# Antibody substitutions against a bacterial single-stranded DNA-binding protein

Target sequence: MPMRTKESLWGFFASDPQLSFNEDGEARMFAWIGQEQFERNPDGSFTQGETKFYPFKMFRRSAEHAYEKFARGDNFVASGHVQKFSYTKNGETVSGEEFIATHIGPDAARTSYAVDRGRSRSQQVESAPIEAPDPTLPQQPSPRPMTL

Starting antibody Fv, numbered sequentially along each chain: VH: QVQLQQSDAELVKPGASVKISCKASGYTFTTYTMHWVKQKPEQGLEWIGYIKFGSGNTKYNEKFKGKATLTADKSSSTAYMQLNSLTSEDSAVYFCKMRPPGYWGQGTTLTVSS VL: DIVMTQSQKFMSTSLGNRVSVTCKASQNIFNLLAWFQQKPGQSPKTLIYSATNRFSGVPDRFTGSGSGTDFTLTINNVQSEDLAEYFCQQTFQSPYTFGGGTKLEIK

Predicted starting complex, target first:
Amino acid sequence: MPMRTKESLWGFFASDPQLSFNEDGEARMFAWIGQEQFERNPDGSFTQGETKFYPFKMFRRSAEHAYEKFARGDNFVASGHVQKFSYTKNGETVSGEEFIATHIGPDAARTSYAVDRGRSRSQQVESAPIEAPDPTLPQQPSPRPMTL
Amino acid sequence: QVQLQQSDAELVKPGASVKISCKASGYTFTTYTMHWVKQKPEQGLEWIGYIKFGSGNTKYNEKFKGKATLTADKSSSTAYMQLNSLTSEDSAVYFCKMRPPGYWGQGTTLTVSS
Amino acid sequence: DIVMTQSQKFMSTSLGNRVSVTCKASQNIFNLLAWFQQKPGQSPKTLIYSATNRFSGVPDRFTGSGSGTDFTLTINNVQSEDLAEYFCQQTFQSPYTFGGGTKLEIK
């Protein structure tokens, strides 16, 4: 069975995340994200180009988590897919790209953060953790989705 | 429907502190942000800060750092704003606002008088 | 801090007319702008979010438009209950600043 992969996106939040809920109470998060552009010069140096901005969306529980944890200026890496769109405005075709993410985390190379590593591993194992802490344990499902 | 019920009007002396509450009801809250807003008749609306109920994280308008302290109690669905070292400049109506979705509390009038 | 400017502080109109309230941001805020209505003696009510989306229960005679720095709230077929002050607020970045307000009078 092949490895499951998705497209990746990295950049920064250009706006604070916005949260909303549909009629079924499912969360939707929207933000503007930015990507800095760099062009290599013939001498090996780099020139910074114009930053590009794109719509960014997440749904359901991952949207709630991202809303709680990210703000304008935060650097991130996300997994999902690019969705292209087009529509007519004033008789002209407008087209663009948005990213639909299912996973997101801070970009570790550009983010200073601490991880809160509860004690769940030590209470679940054979109860004799005399070595380095176990990397991970299965997590319980998140609480019920919020309704509107 | 969602309702935000704020605590009653306060009349206090300069130098005192006050704690204003905002109780949310009408559905289960697992993720939302409670914002606080100051309104004076001639100065309009000012954003004070927020608290996220999910994480407890706060953000303050720099103007209100040291003046306001935001806390929340998840079990009672109540947000609190404490205002310290009160002066006449703190006399205003204070609103809580829940986002999402976008409901406002009824406001709490604070009068600081010697 | 992003300055939100509502250049018209007072507006007067008649029942059934169309009126437009404007709001200008001091920098690009994309579409991250909200509109609020505050009737005398009451708390504000959310009308519009993300520049164009009506909040639940808001009549369709209220419409929002604009992006970038220039935004408009349009009230069609003005009703007597529309007597209020209207504020914009940017939700792009903290501090989430408000416009100075526009008071609408109905004759």

All structures and binding outcomes here are computed predictions, and none has been measured.

## Round 1

Heavy Y27I replaces a CDR-H1 tyrosine with no steady target contact, and light S94A replaces a CDR-L3 serine that grazes target Asp16. Suppose both enter the starting design, our first baseline: what happens to binding?

Result: It is predicted to improve, and this becomes the baseline. Heavy Ile27 makes no steady contact either, and light Ala94 still grazes Asp16, but heavy Thr31 now packs against target Leu19. The benefit may be indirect and cannot be assigned to either substitution.

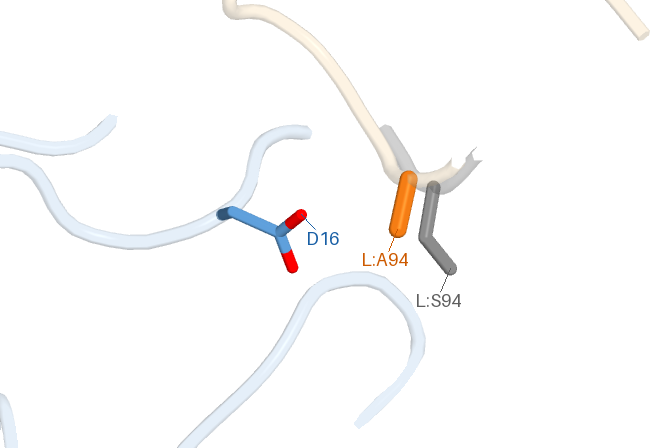
Light S94A beside target Asp16, with the old side chain gray, the new one orange and target residues blue. Throughout, dashed lines are the polar contacts of just the one model drawn; the text counts only contacts that most of the models share.

## Round 2

Heavy Arg99 in CDR-H3 brushes target Gln18 and Tyr67, while light Asn31 in CDR-L1 hydrogen-bonds to target Trp32. What is the consequence of heavy R99Y with light N31I?

Result: A steep predicted decline, so the baseline stays. The antibody can no longer be placed on the target with confidence. Isoleucine cannot make asparagine's side-chain hydrogen bond, which may contribute, but the tyrosine could also be responsible.

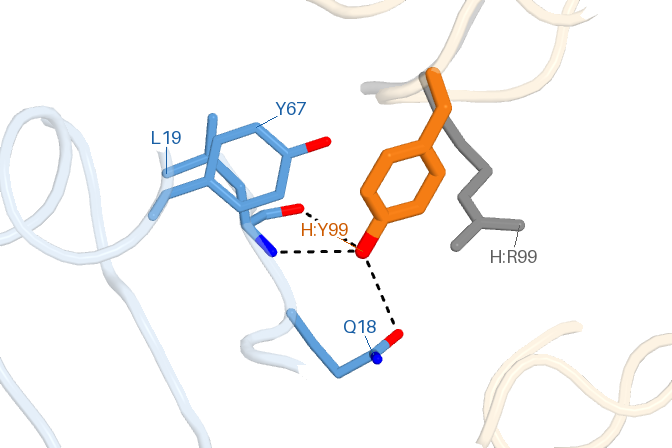
Heavy R99Y with target Gln18, Leu19 and Tyr67.

## Round 3

Light Thr91 in CDR-L3 hydrogen-bonds through its backbone to target Gln18. Relative to the baseline, would light T91I raise or lower binding?

Result: Neither; predicted binding is about the same, and the substitution is not kept. Ile91 retains the bond and adds packing against Gln18. A backbone bond needs no particular side chain, which probably explains the tolerance.

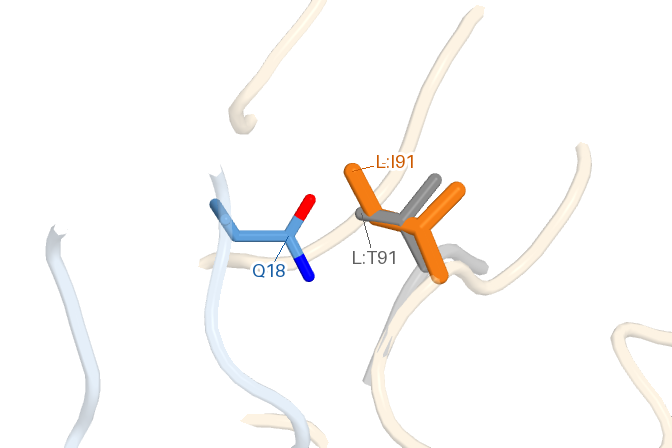
Light T91I beside target Gln18.

## Round 4

Light Phe30 in CDR-L1 rests against target Trp32 and Phe53. What is the best estimate for light F30S: stronger, weaker or preserved binding?

Result: Far weaker, by this prediction, and Phe30 stays. The model finds no reliable bound arrangement. A small polar serine cannot cover two aromatic side chains as phenylalanine does, so this packing likely anchors the interface.

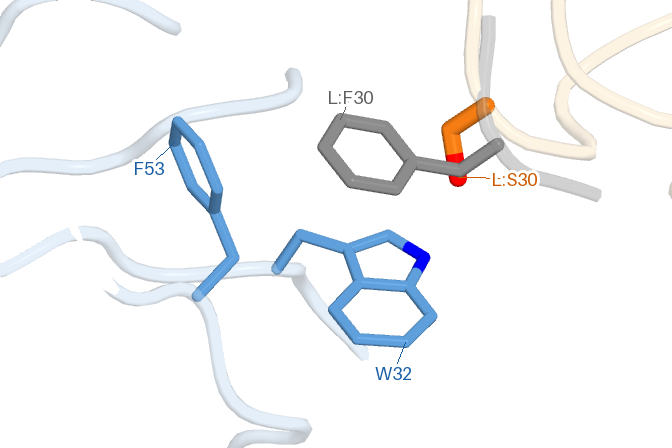
Light F30S with target Trp32 and Phe53.

## Round 5

Light N31K replaces the asparagine that hydrogen-bonds to target Trp32. Does this variant lose affinity?

Result: Yes, it is predicted to, and the baseline stands. Lys31 has no steady target contact. Its long, charged side chain seems a poor stand-in for a short amide that can accept a hydrogen bond from tryptophan.

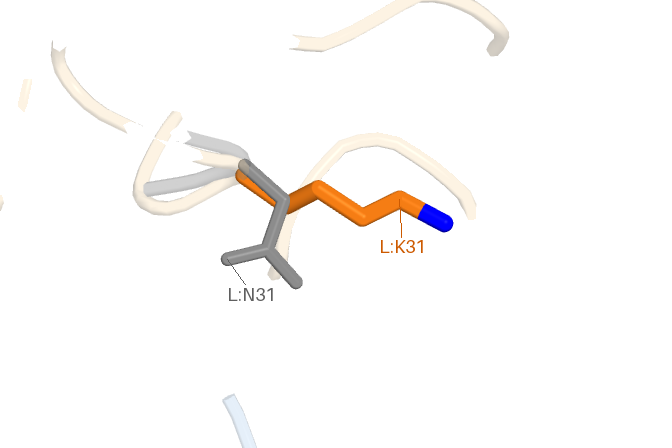
Light N31K, with the old binder laid onto the new pose and no target residue near enough to draw.

## Round 6

Light Phe92 in CDR-L3 packs against target Ala14, Ser15 and Arg72, and its backbone hydrogen-bonds to that of target Asp16. How would light F92S change engagement with the target?

Result: Modelled engagement strengthens, giving a new baseline. Ser92 gives up the packing but keeps the backbone bond. Light Phe30 now reaches target Ala14, and light Tyr96 packs against Asp16. Removing the bulky ring may let these neighbors settle closer.

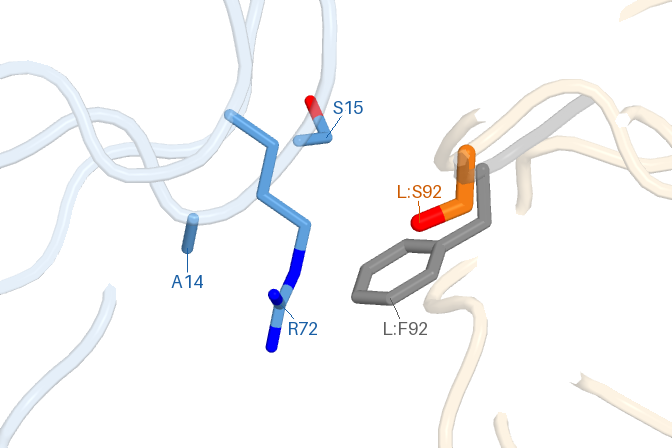
Light F92S with target Ala14, Ser15 and Arg72.

## Round 7

Heavy Thr31 in CDR-H1 packs against target Leu19, Glu64, Tyr67 and Glu68 and hydrogen-bonds to Glu64. Heavy Ser55 in CDR-H2 hydrogen-bonds to Glu68. Suppose heavy T31N and S55A are introduced: what happens to binding?

Result: It is predicted to weaken, so neither is kept. Asn31 retains only packing on Glu64, Ala55 packs on Glu68 without bonding, and heavy Lys52 loses its Glu68 packing. New hydrogen bonds from heavy Asn57 to the Glu68 backbone and heavy Arg99 to target Gln18 apparently cannot offset these losses along the target's helix.

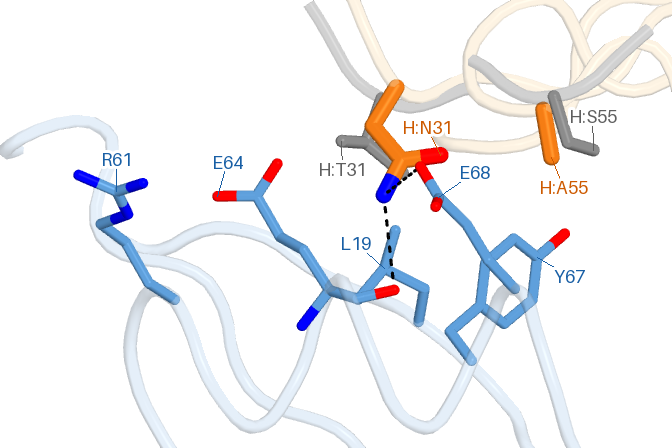
Heavy T31N and S55A with target Leu19, Arg61, Glu64, Tyr67 and Glu68.

## Round 8

Heavy Ser55 hydrogen-bonds to target Glu68, and light Ser92 makes its backbone bond with target Asp16. What follows for binding from heavy S55T with light S92E?

Result: A predicted decline, leaving the baseline in place. Thr55 keeps its bond and adds packing and a backbone bond to Glu68. Glu92 keeps the Asp16 bond, packs against target Ser15 and Arg72, and forms a salt bridge with Arg72. Heavy Arg99 also bonds to target Gln18. These gains do not explain the decline, though light position 92 may simply prefer a small residue.

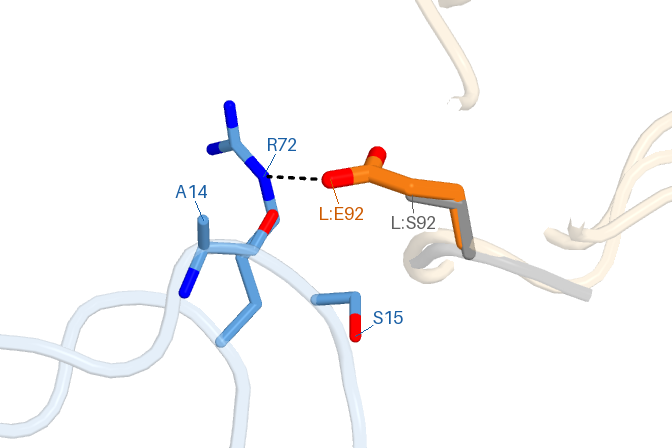
Light S92E with target Ala14, Ser15 and Arg72.

## Round 9

Heavy Phe29 in CDR-H1 packs against target Phe21, and heavy Arg99 only skims target Tyr67. Would heavy F29K with R99D raise or lower binding?

Result: Raise it, the prediction says, and both enter the baseline. Lys29 still packs on Phe21, and it also touches target Gly25 and hydrogen-bonds to its backbone. Asp99 skims Tyr67 as before. Lysine's greasy stem and polar tip plausibly suit this spot, but the paired change leaves the credit unresolved.

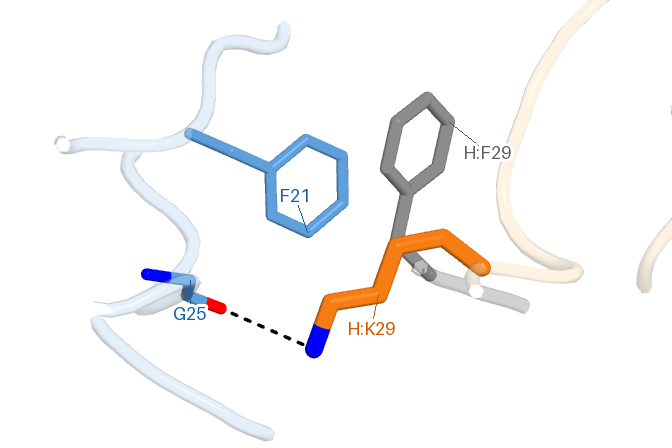
Heavy F29K with target Phe21 and Gly25.

## Round 10

Heavy Thr33 in CDR-H1 hydrogen-bonds to target Tyr67, and light Leu32 in CDR-L1 packs against target Gln18 and Trp32. Are heavy T33S and light L32T estimated to strengthen, weaken or preserve binding?

Result: They weaken it, by this prediction, and are dropped. Heavy Ser33 keeps the hydrogen bond, whereas light Thr32 merely grazes target Ser15. The shorter side chain's lost packing is the likelier cause, though it is not isolated here.

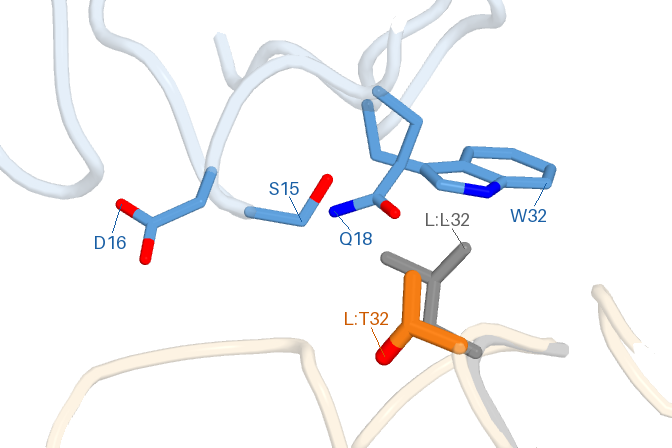
Light L32T with target Ser15, Asp16, Gln18 and Trp32.

## Round 11

Heavy Lys29 contacts target Phe21 and Gly25, and heavy Thr33 bonds to target Tyr67. Does the variant with heavy K29R and T33Y lose affinity?

Result: Yes, predicted affinity falls, and the baseline holds. Arg29 keeps only Phe21, and Tyr33 trades the hydrogen bond for packing. Heavy Thr31 loses target Leu19 and Tyr67, and heavy Lys52 loses its bond to the Tyr67 backbone, although light Thr91 gains a bond to target Gln18. The larger side chains may push the heavy loops out of position.

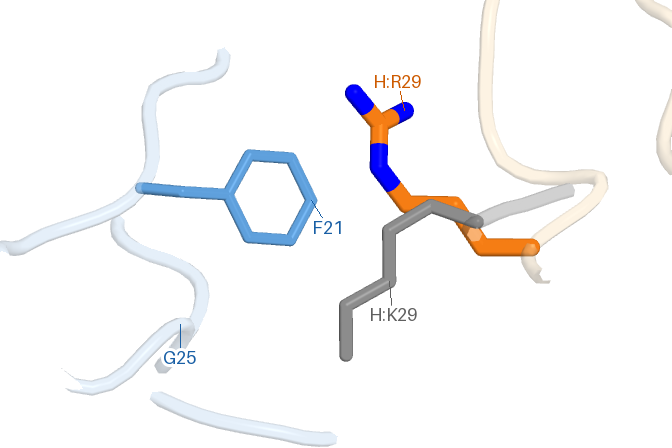
Heavy K29R with target Phe21 and Gly25.

## Round 12

Heavy Gly54 in CDR-H2 and light Thr91 make backbone hydrogen bonds to target Glu68 and Gln18, respectively. How would heavy G54R with light T91K change engagement?

Result: Modelled engagement is essentially unchanged, and the baseline is retained. Lys91 keeps its bond. Arg54 only brushes target Glu64 and Glu68, and the backbone bonds from heavy positions 54 and 55 disappear. A positive charge near two glutamates might compensate, but no salt bridge forms.

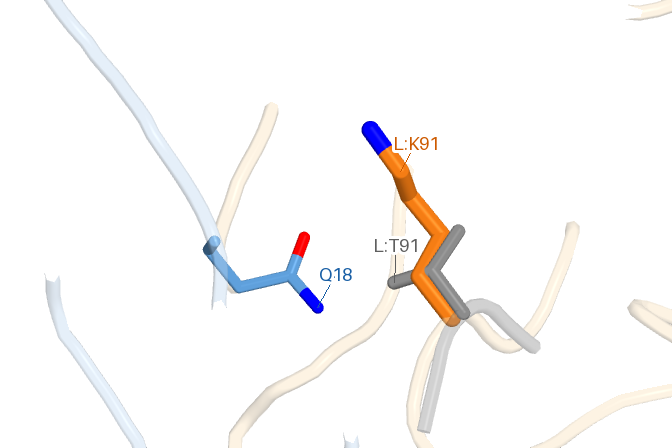
Light T91K beside target Gln18.

## Round 13

Heavy Lys29 packs on target Phe21 and Gly25 and bonds to the Gly25 backbone. Light Phe30 packs on target Ala14, Trp32 and Phe53. Suppose heavy K29F and light F30Y are introduced: what happens to binding?

Result: It is expected to weaken, so both are discarded. Heavy Phe29 touches only Phe21, light Tyr30 touches only Trp32, and light Leu32 loses its Trp32 packing. Either the missing lysine bond or an awkwardly placed tyrosine hydroxyl could account for this.

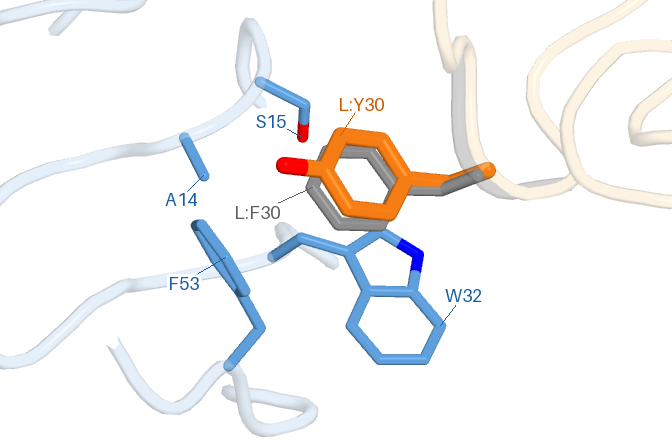
Light F30Y with target Ala14, Ser15, Trp32 and Phe53.

## Round 14

Heavy Thr31 packs against target Leu19, Glu64 and Tyr67 and bonds to Glu64, while light Phe30 lies on target Ala14, Trp32 and Phe53. What is the consequence of heavy T31D with light F30Y?

Result: A large predicted decline; the baseline stays. Asp31 puts a negative charge near target Glu64 and Glu68, and Tyr30 again misses Phe53. Heavy Lys29 leaves target Gly25 for a salt bridge with Glu64, and light Thr91 gains a bond to target Gln18. Charge repulsion probably adds to any cost of the tyrosine.

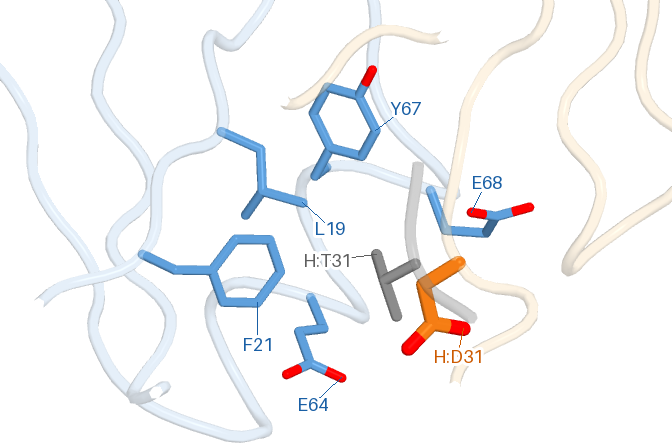
Heavy T31D with target Leu19, Phe21, Glu64, Tyr67 and Glu68.

## Round 15

Heavy Pro100 in CDR-H3 packs along target Leu19, Ser20 and Phe21. Light Tyr96 in CDR-L3 packs against and hydrogen-bonds to target Asp16. Would heavy P100V with light Y96L raise or lower binding?

Result: Lower it sharply, according to the model, so neither is adopted. Val100 loses Ser20, Leu96 hardly reaches Asp16, and heavy Thr31 loses target Tyr67. Leucine has no hydroxyl to offer the aspartate, and valine lacks proline's rigidity; either or both may matter.

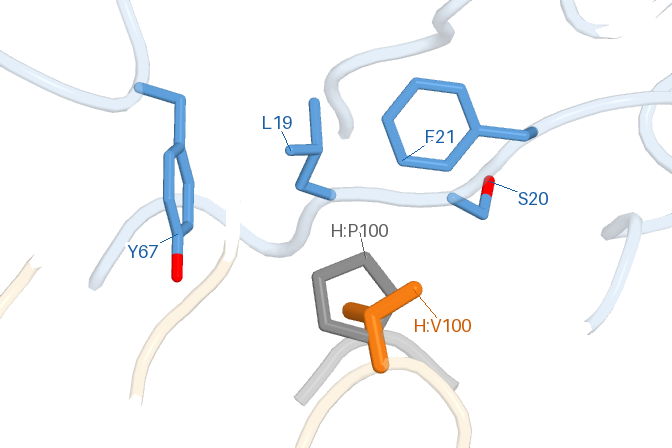
Heavy P100V with target Leu19, Ser20, Phe21 and Tyr67.

## Round 16

Light Leu32 nestles against target Gln18 and Trp32. Is light L32D estimated to strengthen, weaken or preserve binding?

Result: Predicted binding weakens, and leucine stays. Asp32 hydrogen-bonds to Gln18, but the packing goes, as does light Thr91's backbone bond to Gln18. Together with round 10, this suggests that nonpolar bulk suits the position better than a short polar group.

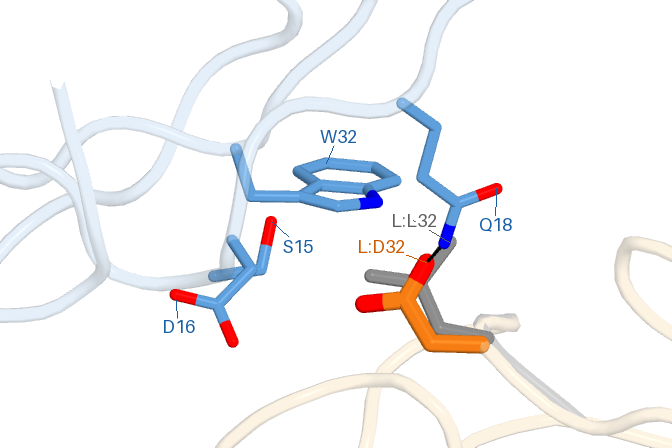
Light L32D with target Ser15, Asp16, Gln18 and Trp32.

## Round 17

Light Phe30 covers target Ala14, Trp32 and Phe53, and light Thr91 bonds through its backbone to target Gln18. Does the variant with light F30H and T91D lose affinity?

Result: Yes, a loss is predicted, and the baseline is unchanged. His30 keeps both aromatic partners but loses Ala14, while Asp91 keeps the backbone bond. The smaller, more polar ring is a plausible cause, although the added negative charge may also contribute.

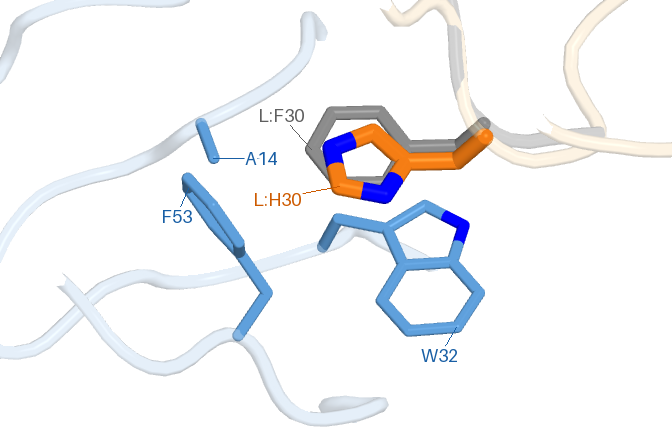
Light F30H with target Ala14, Trp32 and Phe53.

## The final design

The best design comes from round 9 and carries heavy Y27I, F29K and R99D with light F92S and S94A. It is predicted to bind far better than the starting antibody, with a confidently modelled interface.

Final sequence: VH: QVQLQQSDAELVKPGASVKISCKASGITKTTYTMHWVKQKPEQGLEWIGYIKFGSGNTKYNEKFKGKATLTADKSSSTAYMQLNSLTSEDSAVYFCKMDPPGYWGQGTTLTVSS VL: DIVMTQSQKFMSTSLGNRVSVTCKASQNIFNLLAWFQQKPGQSPKTLIYSATNRFSGVPDRFTGSGSGTDFTLTINNVQSEDLAEYFCQQTSQAPYTFGGGTKLEIK

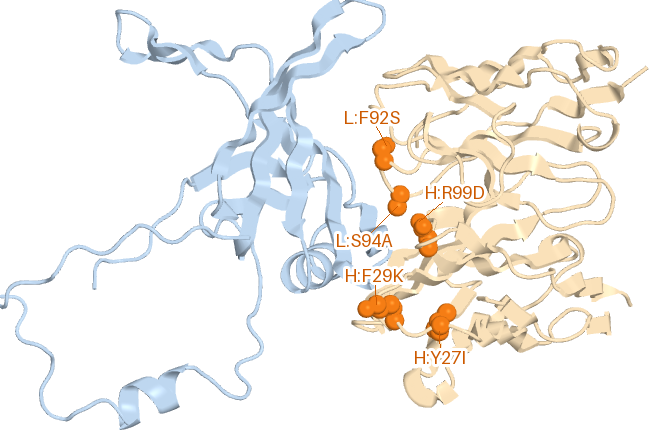
The final complex, with the target pale blue, the antibody pale orange and side chains that differ from the start as orange spheres.

## What this target wants

On the light chain, the predictions favor phenylalanine at 30 and leucine at 32 to pack around target Trp32, with Asn31 hydrogen-bonding to it. They favor a small serine at 92 and retaining Tyr96, both bonding to target Asp16, while Gln93 engages target Arg72. Position 91 bonds through its backbone and appears to tolerate varied side chains.

On the heavy chain, the favored design sets small hydroxyl residues, Thr31, Thr33 and Ser55, against target Glu64, Tyr67 and Glu68, supported by Lys52. Pro100 lies along target Leu19 to Phe21, and Lys29 spans target Phe21 and Gly25. Most heavy-chain preferences are tentative because they come from paired substitutions.

The predictions argue against negative charge at heavy 31, bulk at heavy 33 or light 92, and more polar replacements at light 30 or 32. They also warn against adding contacts for their own sake: even a new salt bridge can accompany weaker predicted binding.